# Shaping an antibody against an LprI family protein

The target is a *Methylobacterium* protein of the lysozyme inhibitor LprI family, or possibly one domain of it.

Target sequence: MDDAEVGLAKAQDARQAKLDPNGRRNLDPAQKAWRRFRDLECQLETGYDAEHPDRNGSIMPMLIEECETAMTERRTRDLTDQLACPGGDMSCER

The site is mostly helical, and the binder is an antibody Fv.

Starting sequences: VH: EVQLQQSGTVLARPGASVKMSCEASGYTYPFPAIHWVKQRPGQGLEWIGAIGTALGSTSYIQKFKGKAKLTAVTSTTSVYMELSSLTNEDSAVYYCTLADHHTHRDYWGQGTLVTVSA VL: EIVLTQSPVTLSVTPGDSVSLSCRASRDVGKLLHWFQQTSHESPRLLIKYASELASGIPSRFSGSGSGTDFTLSINSVETEDFGMYFCQQRYDLPYTFGGGTKLEIK

Predicted structure:
């Protein structure tokens, strides 16, 4: 999880550096919304029980961390895909 | 309906390694954990460990650290257990299980028989 | 590791008798204690989840009670298909652990 958060932070900084003023204003709210989505989605996908927290057991942190890490890595790729086209990159040849 | 299908019977010699599989099908949520349980003939159940299927995070009981290795195939519900340095005490049926945290139902594979003999 | 101690080790009864099986945990596990049945040569099946909740498809003659460290599985009027092994398992803390089992056999 820590490595994924570091990777996301780096991708977000890199994207912010390439954006005009309007893009920079839009990036922060988009990331806040995505982070809330990640947290809620991982509760859904793992079966986290907020109404009976004593039923989750010590395995639930492992499942939540796996989900959040996987989603954070996917978001990092999403942010960097838009940066994957610095001059000469074959993925941008279009 | 959720089903866990395990690989077939293994005959092995002492000192060898064996790798067995467990494939889950029919469940509707990603990111389950697959648990592994040992049962020697005529004996009780021993929990070995669990693996998360998204990233392959593992938890083992101390007795099986270094003996069992759990791995998962990314983006699938197939997991594997490898047992190393086999001895006669490793002869057992090995079950994989899935506890569905949404429905609170338990699913068990049919078991994989491992027989270690000289 | 949380140790689960089941008693008795063996319980011999006549069909129709009512019985209770005990599981004692070395530490408080709340209600995250589950009961499994294993009859003949098949995989274990879940009987009772969360100490007292009947699992899907399990007959109402089975019931569970307890919280913390002391748990009981009760079978009201044992039937012939009920003979076999019964295991408790805690799912409170990793690593998960099983009790040693109680064998229910015909007298």
């Amino acid at each position: 999880m820590d490595d994924a958060e570091v990777g996301l932070a780096k991708a977000q900084d890199a994207r912010q550096a390439k954006l005009d003023p309007n893009g920079r204003r839009n990036l922060d709210p988009a990331q806040k919304a995505w982070r809330r989505f990640r947290d809620l989605e991982c509760q859904l996908e793992t079966g986290y029980d907020a109404e009976h927290p004593d039923r989750n057991g010590s395995i639930m942190p492992m499942l939540i961390e796996e989900c959040e890490t996987a989603m954070t890595e996917r978001r990092t790729r999403d942010l960097t895909d838009q940066l994957a086209c610095p001059g000469g990159d074959m993925s941008c040849e279009r | 309906e959720v089903q866990l299908q395990q690989s077939g019977t293994v005959l092995a010699r002492p000192g060898a390694s064996v790798k067995m599989s467990c494939e889950a099908s029919g469940y509707t949520y990603p990111f389950p954990a697959i648990h592994w349980v040992k049962q020697r003939p005529g004996q009780g159940l021993e929990w070995i460990g669990a693996i998360g299927t998204a990233l392959g995070s593992t938890s083992y009981i101390q007795k099986f650290k270094g003996k069992a290795k759990l791995t998962a195939v990314t983006s699938t519900t197939s997991v594997y257990m490898e047992l190393s340095s086999l001895t006669n005490e490793d002869s057992a049926v090995y079950y994989c299980t899935l506890a569905d945290h949404h429905t609170h139902r338990d699913y068990w594979g049919q078991g994989t028989l491992v027989t270690v003999s000289a | 590791e949380i140790v689960l101690t089941q008693s008795p080790v063996t319980l011999s009864v006549t069909p129709g008798d009512s019985v209770s099986l005990s599981c004692r945990a070395s530490r408080d596990v709340g209600k995250l204690l589950h009961w499994f049945q294993q009859t003949s040569h098949e995989s274990p099946r879940l009987l009772i989840k969360y100490a007292s909740e009947l699992a899907s498809g399990i007959p109402s003659r089975f019931s569970g009670s307890g919280s913390g460290t002391d748990f009981t599985l009760s079978i009201n009027s044992v039937e012939t298909e009920d003979f076999g092994m019964y295991f408790c398992q805690q799912r409170y803390d990793l690593p998960y652990t099983f009790g040693g089992g109680t064998k229910l056999e015909i007298k």

The prefixes H: and L: mark the antibody's heavy and light chains, each numbered sequentially, and residues without a prefix belong to the target. The site lies between Leu44 and Ala70, offering acidic Glu45 and Glu66, basic Arg55, polar Ser58 and a hydrophobic patch of Ile59, Met60, Met62 and Leu63. All structures and binding outcomes here are computed, not measured. Each trial edits the working design, the best one so far.

## The light chain and the base of CDR-H2

L:Leu32 rests against Arg55, while L:Leu94 touches Ser58 and Ile59 and hydrogen-bonds to Ser58 through its backbone. Does pairing L:Leu32 to Phe with L:Leu94 to Arg favour binding or disfavour it? The prediction strongly disfavours it. The variant has no reliable placement on the target. Added bulk or a charge beside Ile59 could be responsible, but neither edit can be blamed alone.

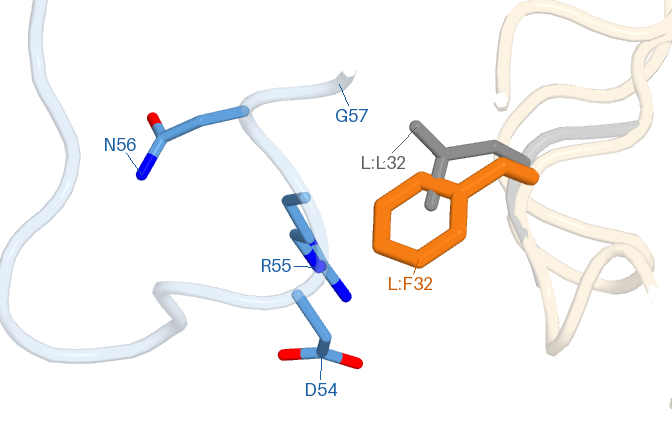
L:Leu32 to Phe near Arg55, overlaid on the earlier pose, with the old side chain gray, the new one orange and target residues blue. Dashes in these pictures mark polar contacts in a single prediction; the text goes by what most predictions agree on, which may be fewer bonds.

H:Gly52 only grazes Glu66, and L:Leu94 still lies on Ser58 and Ile59. Should H:Gly52 to Arg and L:Leu94 to Gln go into affinity maturation together? No, they are predicted to undermine binding severely. Again no dependable complex emerges. Arginine might seem a natural partner for Glu66, but it may not fit where glycine sits, and glutamine may also lose hydrophobic contact.

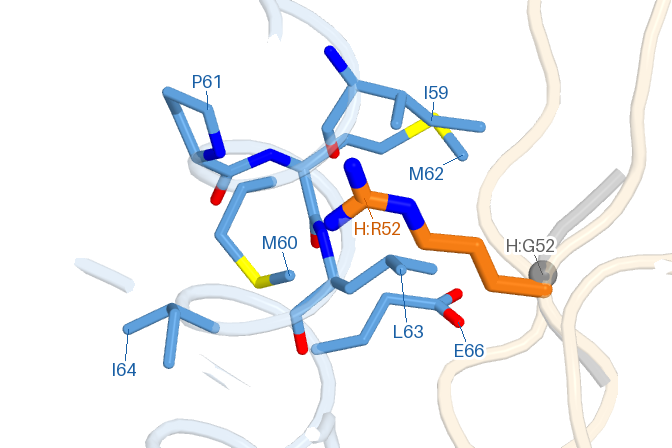
H:Gly52 to Arg, overlaid on the earlier pose, near Met62, Leu63 and Glu66.

## The heavy-chain loops

H:Thr103, in CDR-H3, makes no consistent contact with the target. Should we expect weaker binding from H:Thr103 to Val? No, it is predicted to be about the same, and threonine stays. Valine makes no lasting contact either, which probably explains why replacing a hydroxyl with a methyl matters little.

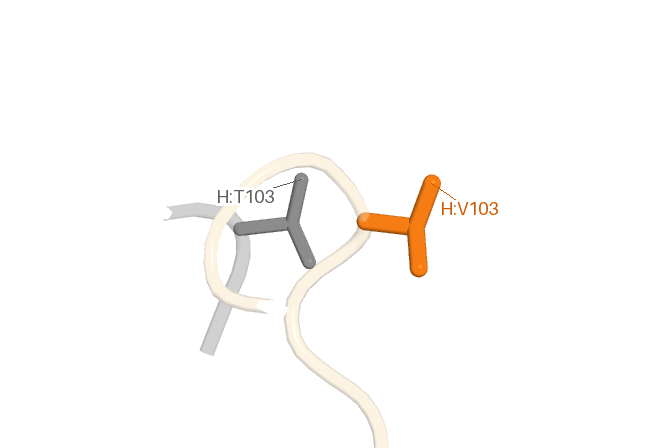
H:Thr103 to Val, with the old binder overlaid on the new pose and no target residue close enough to draw.

H:Ala33, in CDR-H1, lightly touches Ile59 and Leu63. Does H:Ala33 to His help binding or hinder it? It hinders predicted binding and is dropped. The variant cannot be placed with confidence; perhaps a larger, polar ring is unwelcome against this hydrophobic patch.

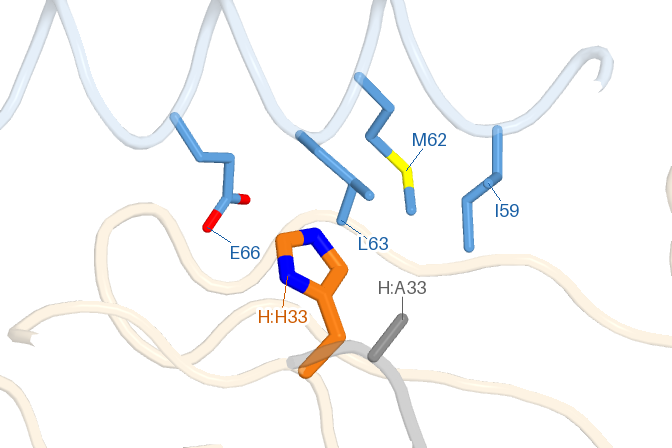
H:Ala33 to His near Ile59, Met62, Leu63 and Glu66.

Return to H:Gly52, just within reach of Glu66. Is H:Gly52 to Asp worth carrying forward? No, modelled binding is far worse, with no trustworthy pose. This single edit shows that the position itself is sensitive. Aspartate could repel Glu66, but crowding or the loss of glycine's backbone freedom would account for the arginine variant too.

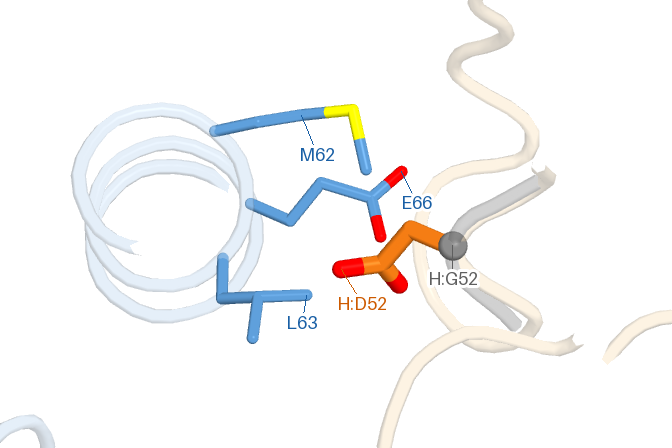
H:Gly52 to Asp, overlaid on the earlier pose, near Met62, Leu63 and Glu66.

H:Pro30, in CDR-H1, leans on Glu45. Should the H:Pro30 to Lys variant bind worse? No, it is predicted to bind better, and it becomes the working design. Lysine keeps the contact and adds a backbone hydrogen bond to Glu45. H:Tyr29 now meets Leu44 and Glu45, and H:Phe31 meets Glu66, although H:Ala54 stops packing against Glu66 and L:Asp93 loses its bond to Ser58. Removing proline frees a backbone NH and may let the loop settle closer, while positive charge may suit this acidic surface.

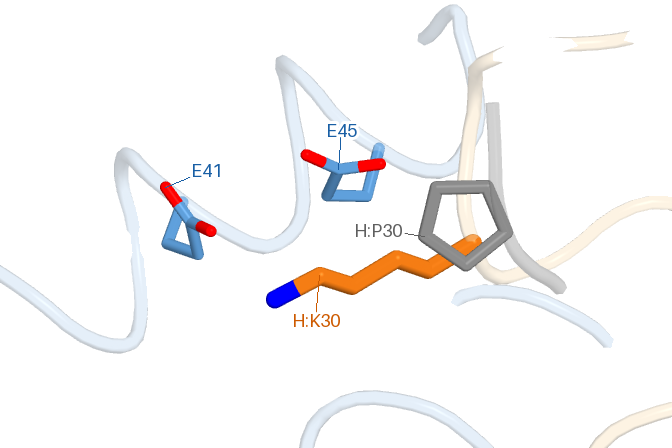
H:Pro30 to Lys near Glu41 and Glu45.

Nearby, H:Pro32 brushes Leu63. Does H:Pro32 to Asn favour binding or disfavour it? The prediction favours it, so it joins the working design. Asparagine also only brushes Leu63, but H:His35 gains contact with Ile59, H:His102 meets Thr46, and the H:Ala54 backbone bonds to Glu66. The recent H:Tyr29 contacts and H:Lys30 hydrogen bond disappear. The benefit seems indirect, perhaps arising from a less constrained loop.

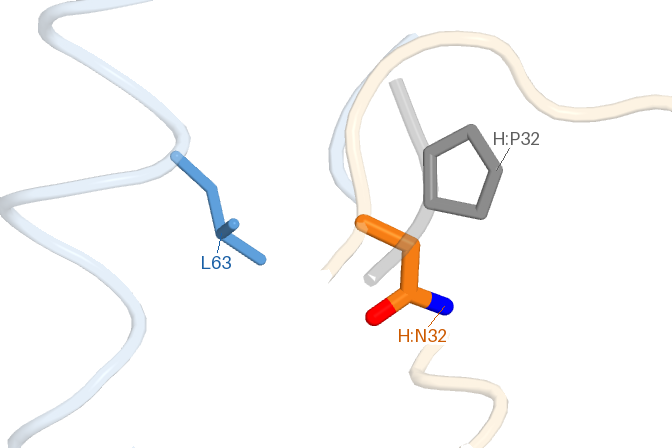
H:Pro32 to Asn beside Leu63.

## Contacts around Ser58 and Glu66

L:Leu94, in CDR-L3, lies against Ser58 and Ile59. Does L:Leu94 to Phe belong in the next round? It is optional, as predicted binding hardly moves, and leucine stays. Phenylalanine preserves both contacts and the backbone bond to Ser58, while Ile59 trades H:Ala33 and H:His35 for H:His101. A larger hydrophobic group appears tolerable here.

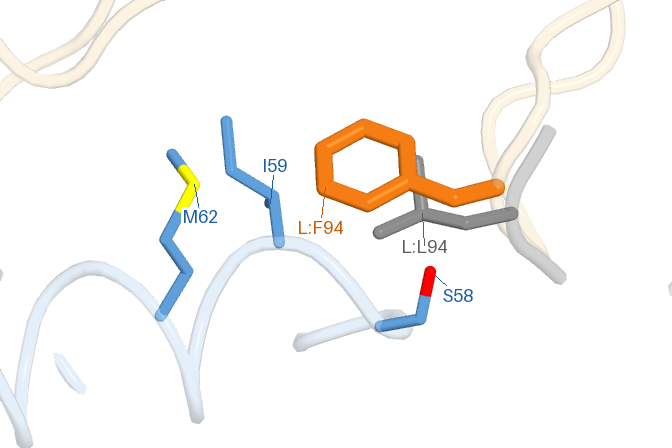
L:Leu94 to Phe near Ser58, Ile59 and Met62.

H:Phe31 nestles among Glu45, Glu66, Cys67 and Ala70. Would H:Phe31 to Tyr weaken binding? No, it is computed to be about equal, and the working design is unchanged. Tyrosine touches the same residues, suggesting that the ring does the work and the hydroxyl adds little.

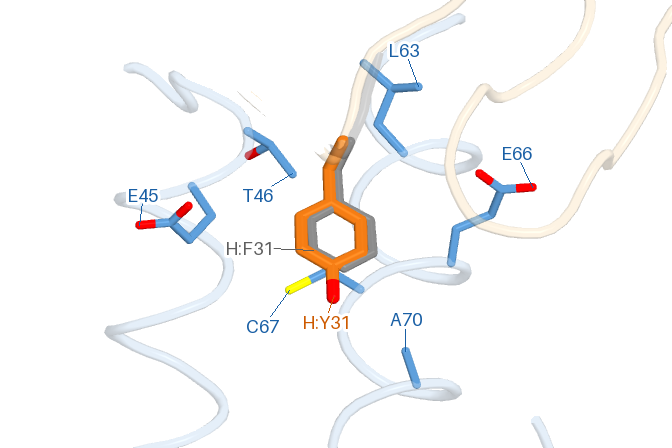
H:Phe31 to Tyr among Glu45, Glu66, Cys67 and Ala70.

H:Ser57, in CDR-H2, touches Met62 and Glu66, bonding to the latter through both backbone and side chain. Does H:Ser57 to Gly help or hurt? It hurts predicted binding, so serine stays. Glycine retains only the backbone bond, and H:Ala54 loses its own bond to Glu66. A backbone bond gained between L:Tyr92 and Ser58 apparently cannot make up for the missing hydroxyl and packing.

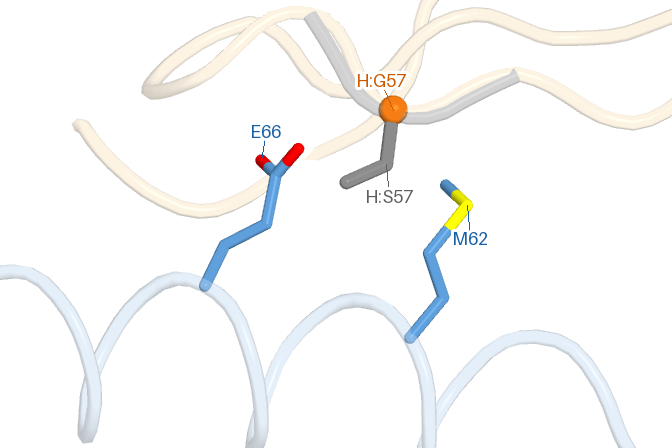
H:Ser57 to Gly beside Met62 and Glu66.

In CDR-L3, the L:Tyr92 backbone bonds to Ser58, and L:Tyr96 rests on Ile59. Should L:Tyr92 to Phe and L:Tyr96 to Glu advance together? Yes, they boost predicted binding, and both enter the working design. L:Phe92 scarcely reaches Ser58, but L:Glu96 and the L:Arg91 backbone gain hydrogen bonds to it. H:His102 loses its Thr46 contact and its bonds to the Leu44 and Gly47 backbones. A carboxylate is a good acceptor for a serine hydroxyl, which may explain the gain, though neither edit is tested alone.

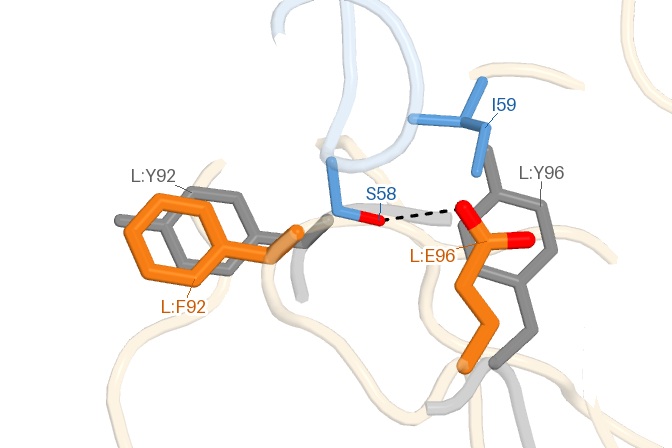
L:Tyr96 to Glu and L:Tyr92 to Phe near Ser58 and Ile59.

## Along CDR-H2 and out to the flanks

H:Thr53 makes only glancing contact with Glu66. Should H:Thr53 to Asn bind worse than the working design? No, the prediction is about the same, and threonine stays. Asparagine is just as peripheral, so this polar exchange probably changes little for the target.

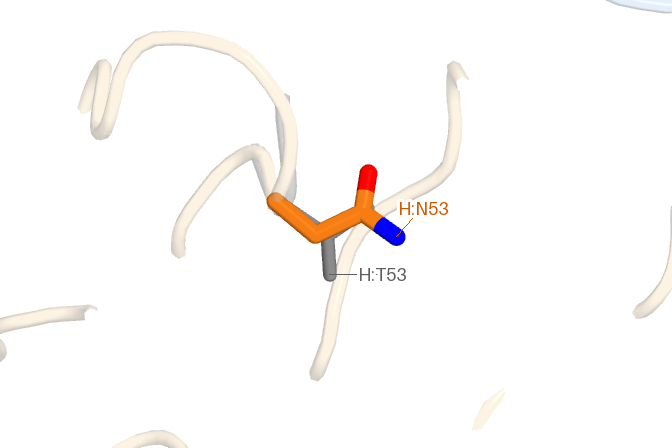
H:Thr53 to Asn, with no target residue close enough to draw.

H:Ala54 bonds to Glu66 through its backbone. Does H:Ala54 to Val favour binding or disfavour it? Neither, by the prediction, so alanine remains. The bond survives, as one might expect of a backbone interaction. H:His102 recovers its Leu44 and Gly47 bonds and its Thr46 contact, yet these bring no evident benefit.

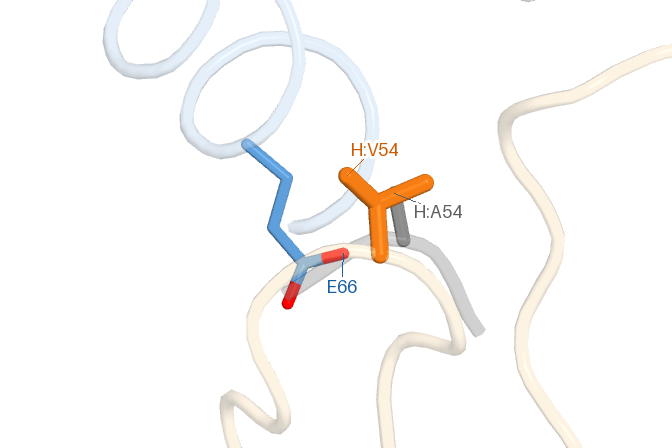
H:Ala54 to Val beside Glu66.

H:Phe31 sits against Glu45, Glu66, Cys67 and Ala70, while H:Ser59 skims Met62. Are H:Phe31 to Tyr and H:Ser59 to Gly worth adopting together? They are optional, with computed binding essentially unaffected, and are left out. Tyrosine this time touches Thr46 instead of Ala70, and glycine still skims Met62. Unlike H:Ser57, this serine seems dispensable.

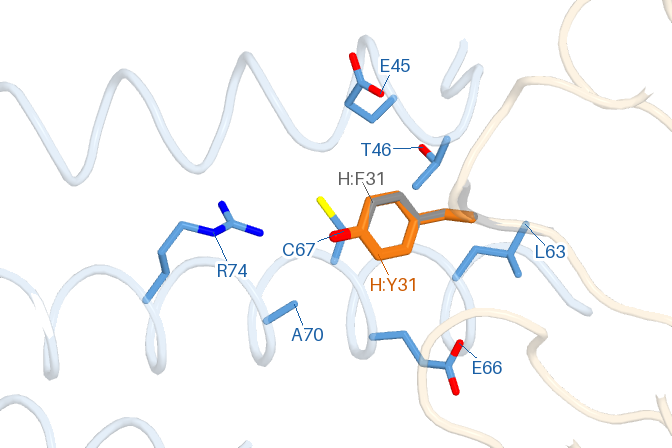
H:Phe31 to Tyr near Glu45, Thr46, Glu66 and Cys67.

H:Ile51 hardly reaches Met62, and L:Tyr50, in CDR-L2, lies against Arg55. Would H:Ile51 to Arg with L:Tyr50 to Ile weaken binding? No, it is expected to stay level, and the working design stands. H:Arg51 has no stable target contact, L:Ile50 still meets Arg55, and L:Leu32 shifts from Gly57 to Asn56. Packing against Arg55 apparently does not require an aromatic ring.

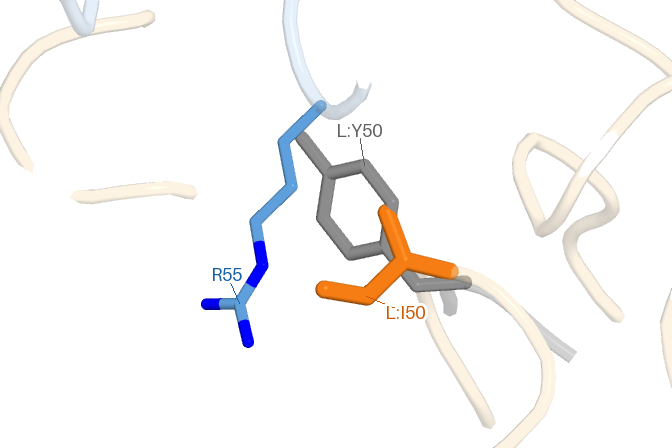
L:Tyr50 to Ile beside Arg55.

H:Gly52 grazes Met62 and Glu66, while H:Leu55 touches Glu66 and Thr69 and makes a backbone bond to Glu66. Does combining H:Gly52 to Lys with H:Leu55 to Asn help or hinder? It greatly hinders predicted binding, and both edits are discarded. Lysine reaches Met62 and Leu63, and asparagine adds a side-chain bond to Glu66 but leaves Thr69. Meanwhile H:Ala54 and H:Gly56 lose their backbone bonds to Glu66, and H:Ser57 leaves Met62. Distortion of the loop by a side chain at H:52 would fit all the substitutions tried there, although losing leucine may contribute.

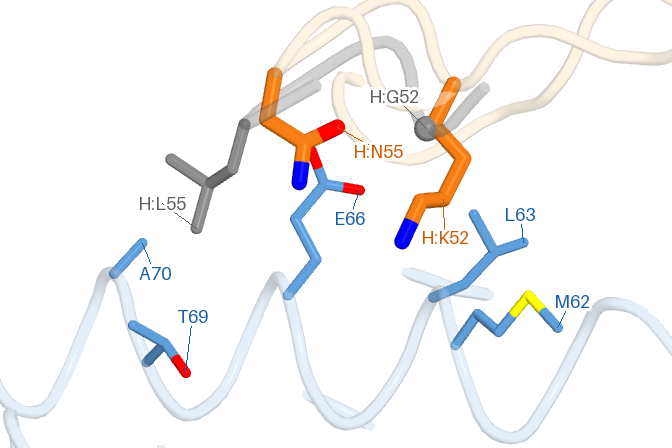
H:Leu55 to Asn and H:Gly52 to Lys near Met62, Leu63, Glu66 and Thr69.

H:Ser57 still touches Met62 and holds Glu66 by backbone and hydroxyl. Should H:Ser57 to Thr bind worse? No, predicted binding is about the same, and serine is retained. Threonine preserves all these interactions. Set beside the glycine result, this suggests that a small, hydroxyl-bearing side chain is what matters.

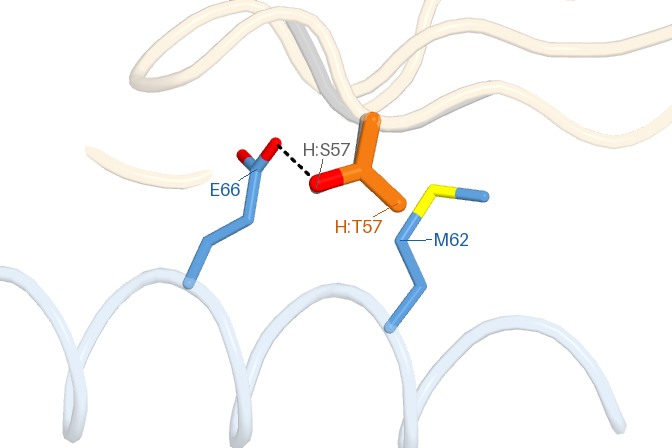
H:Ser57 to Thr beside Met62 and Glu66.

## What the target wants

The best design carries H:Pro30 to Lys, H:Pro32 to Asn, L:Tyr92 to Phe and L:Tyr96 to Glu. It is predicted to bind far better than the start, with a confidently modelled interface.

Final sequences: VH: EVQLQQSGTVLARPGASVKMSCEASGYTYKFNAIHWVKQRPGQGLEWIGAIGTALGSTSYIQKFKGKAKLTAVTSTTSVYMELSSLTNEDSAVYYCTLADHHTHRDYWGQGTLVTVSA VL: EIVLTQSPVTLSVTPGDSVSLSCRASRDVGKLLHWFQQTSHESPRLLIKYASELASGIPSRFSGSGSGTDFTLSINSVETEDFGMYFCQQRFDLPETFGGGTKLEIK

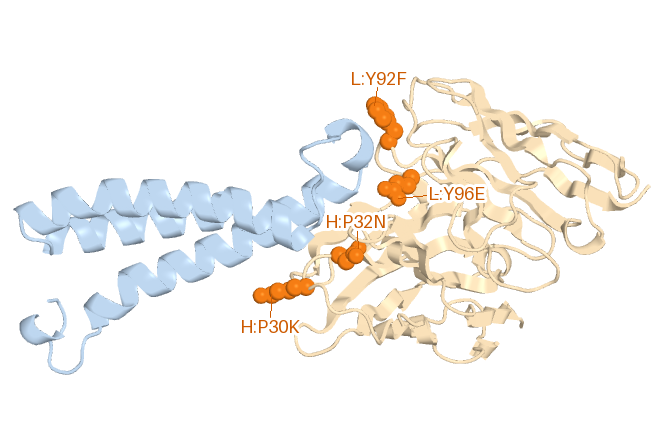
The final complex, with the target pale blue, the binder pale orange and the side chains that differ from the start as orange spheres.

The predictions favour a CDR-H2 that cradles Glu66 with backbone hydrogen bonds from H:Ala54 through H:Ser57, with glycine at H:52 and serine or threonine at H:57. In CDR-H1 they prefer H:Lys30 and H:Asn32 to prolines, flanking an aromatic ring at H:31. H:Ala33, H:His35 and H:His101 cover the hydrophobic patch.

On the light chain, they favour L:Glu96 paired with L:Phe92, so that the glutamate and the L:Arg91 backbone hold Ser58. Leucine or phenylalanine serves at L:94. Arg55 takes a salt bridge from L:Glu53 and packing from L:Leu32 and a tyrosine or isoleucine at L:50.

The predictions argue against a side chain at H:52, histidine at H:33 and glycine at H:57. Arginine or glutamine at L:94, phenylalanine at L:32 and asparagine at H:55 also deserve caution, though each appears only alongside another edit.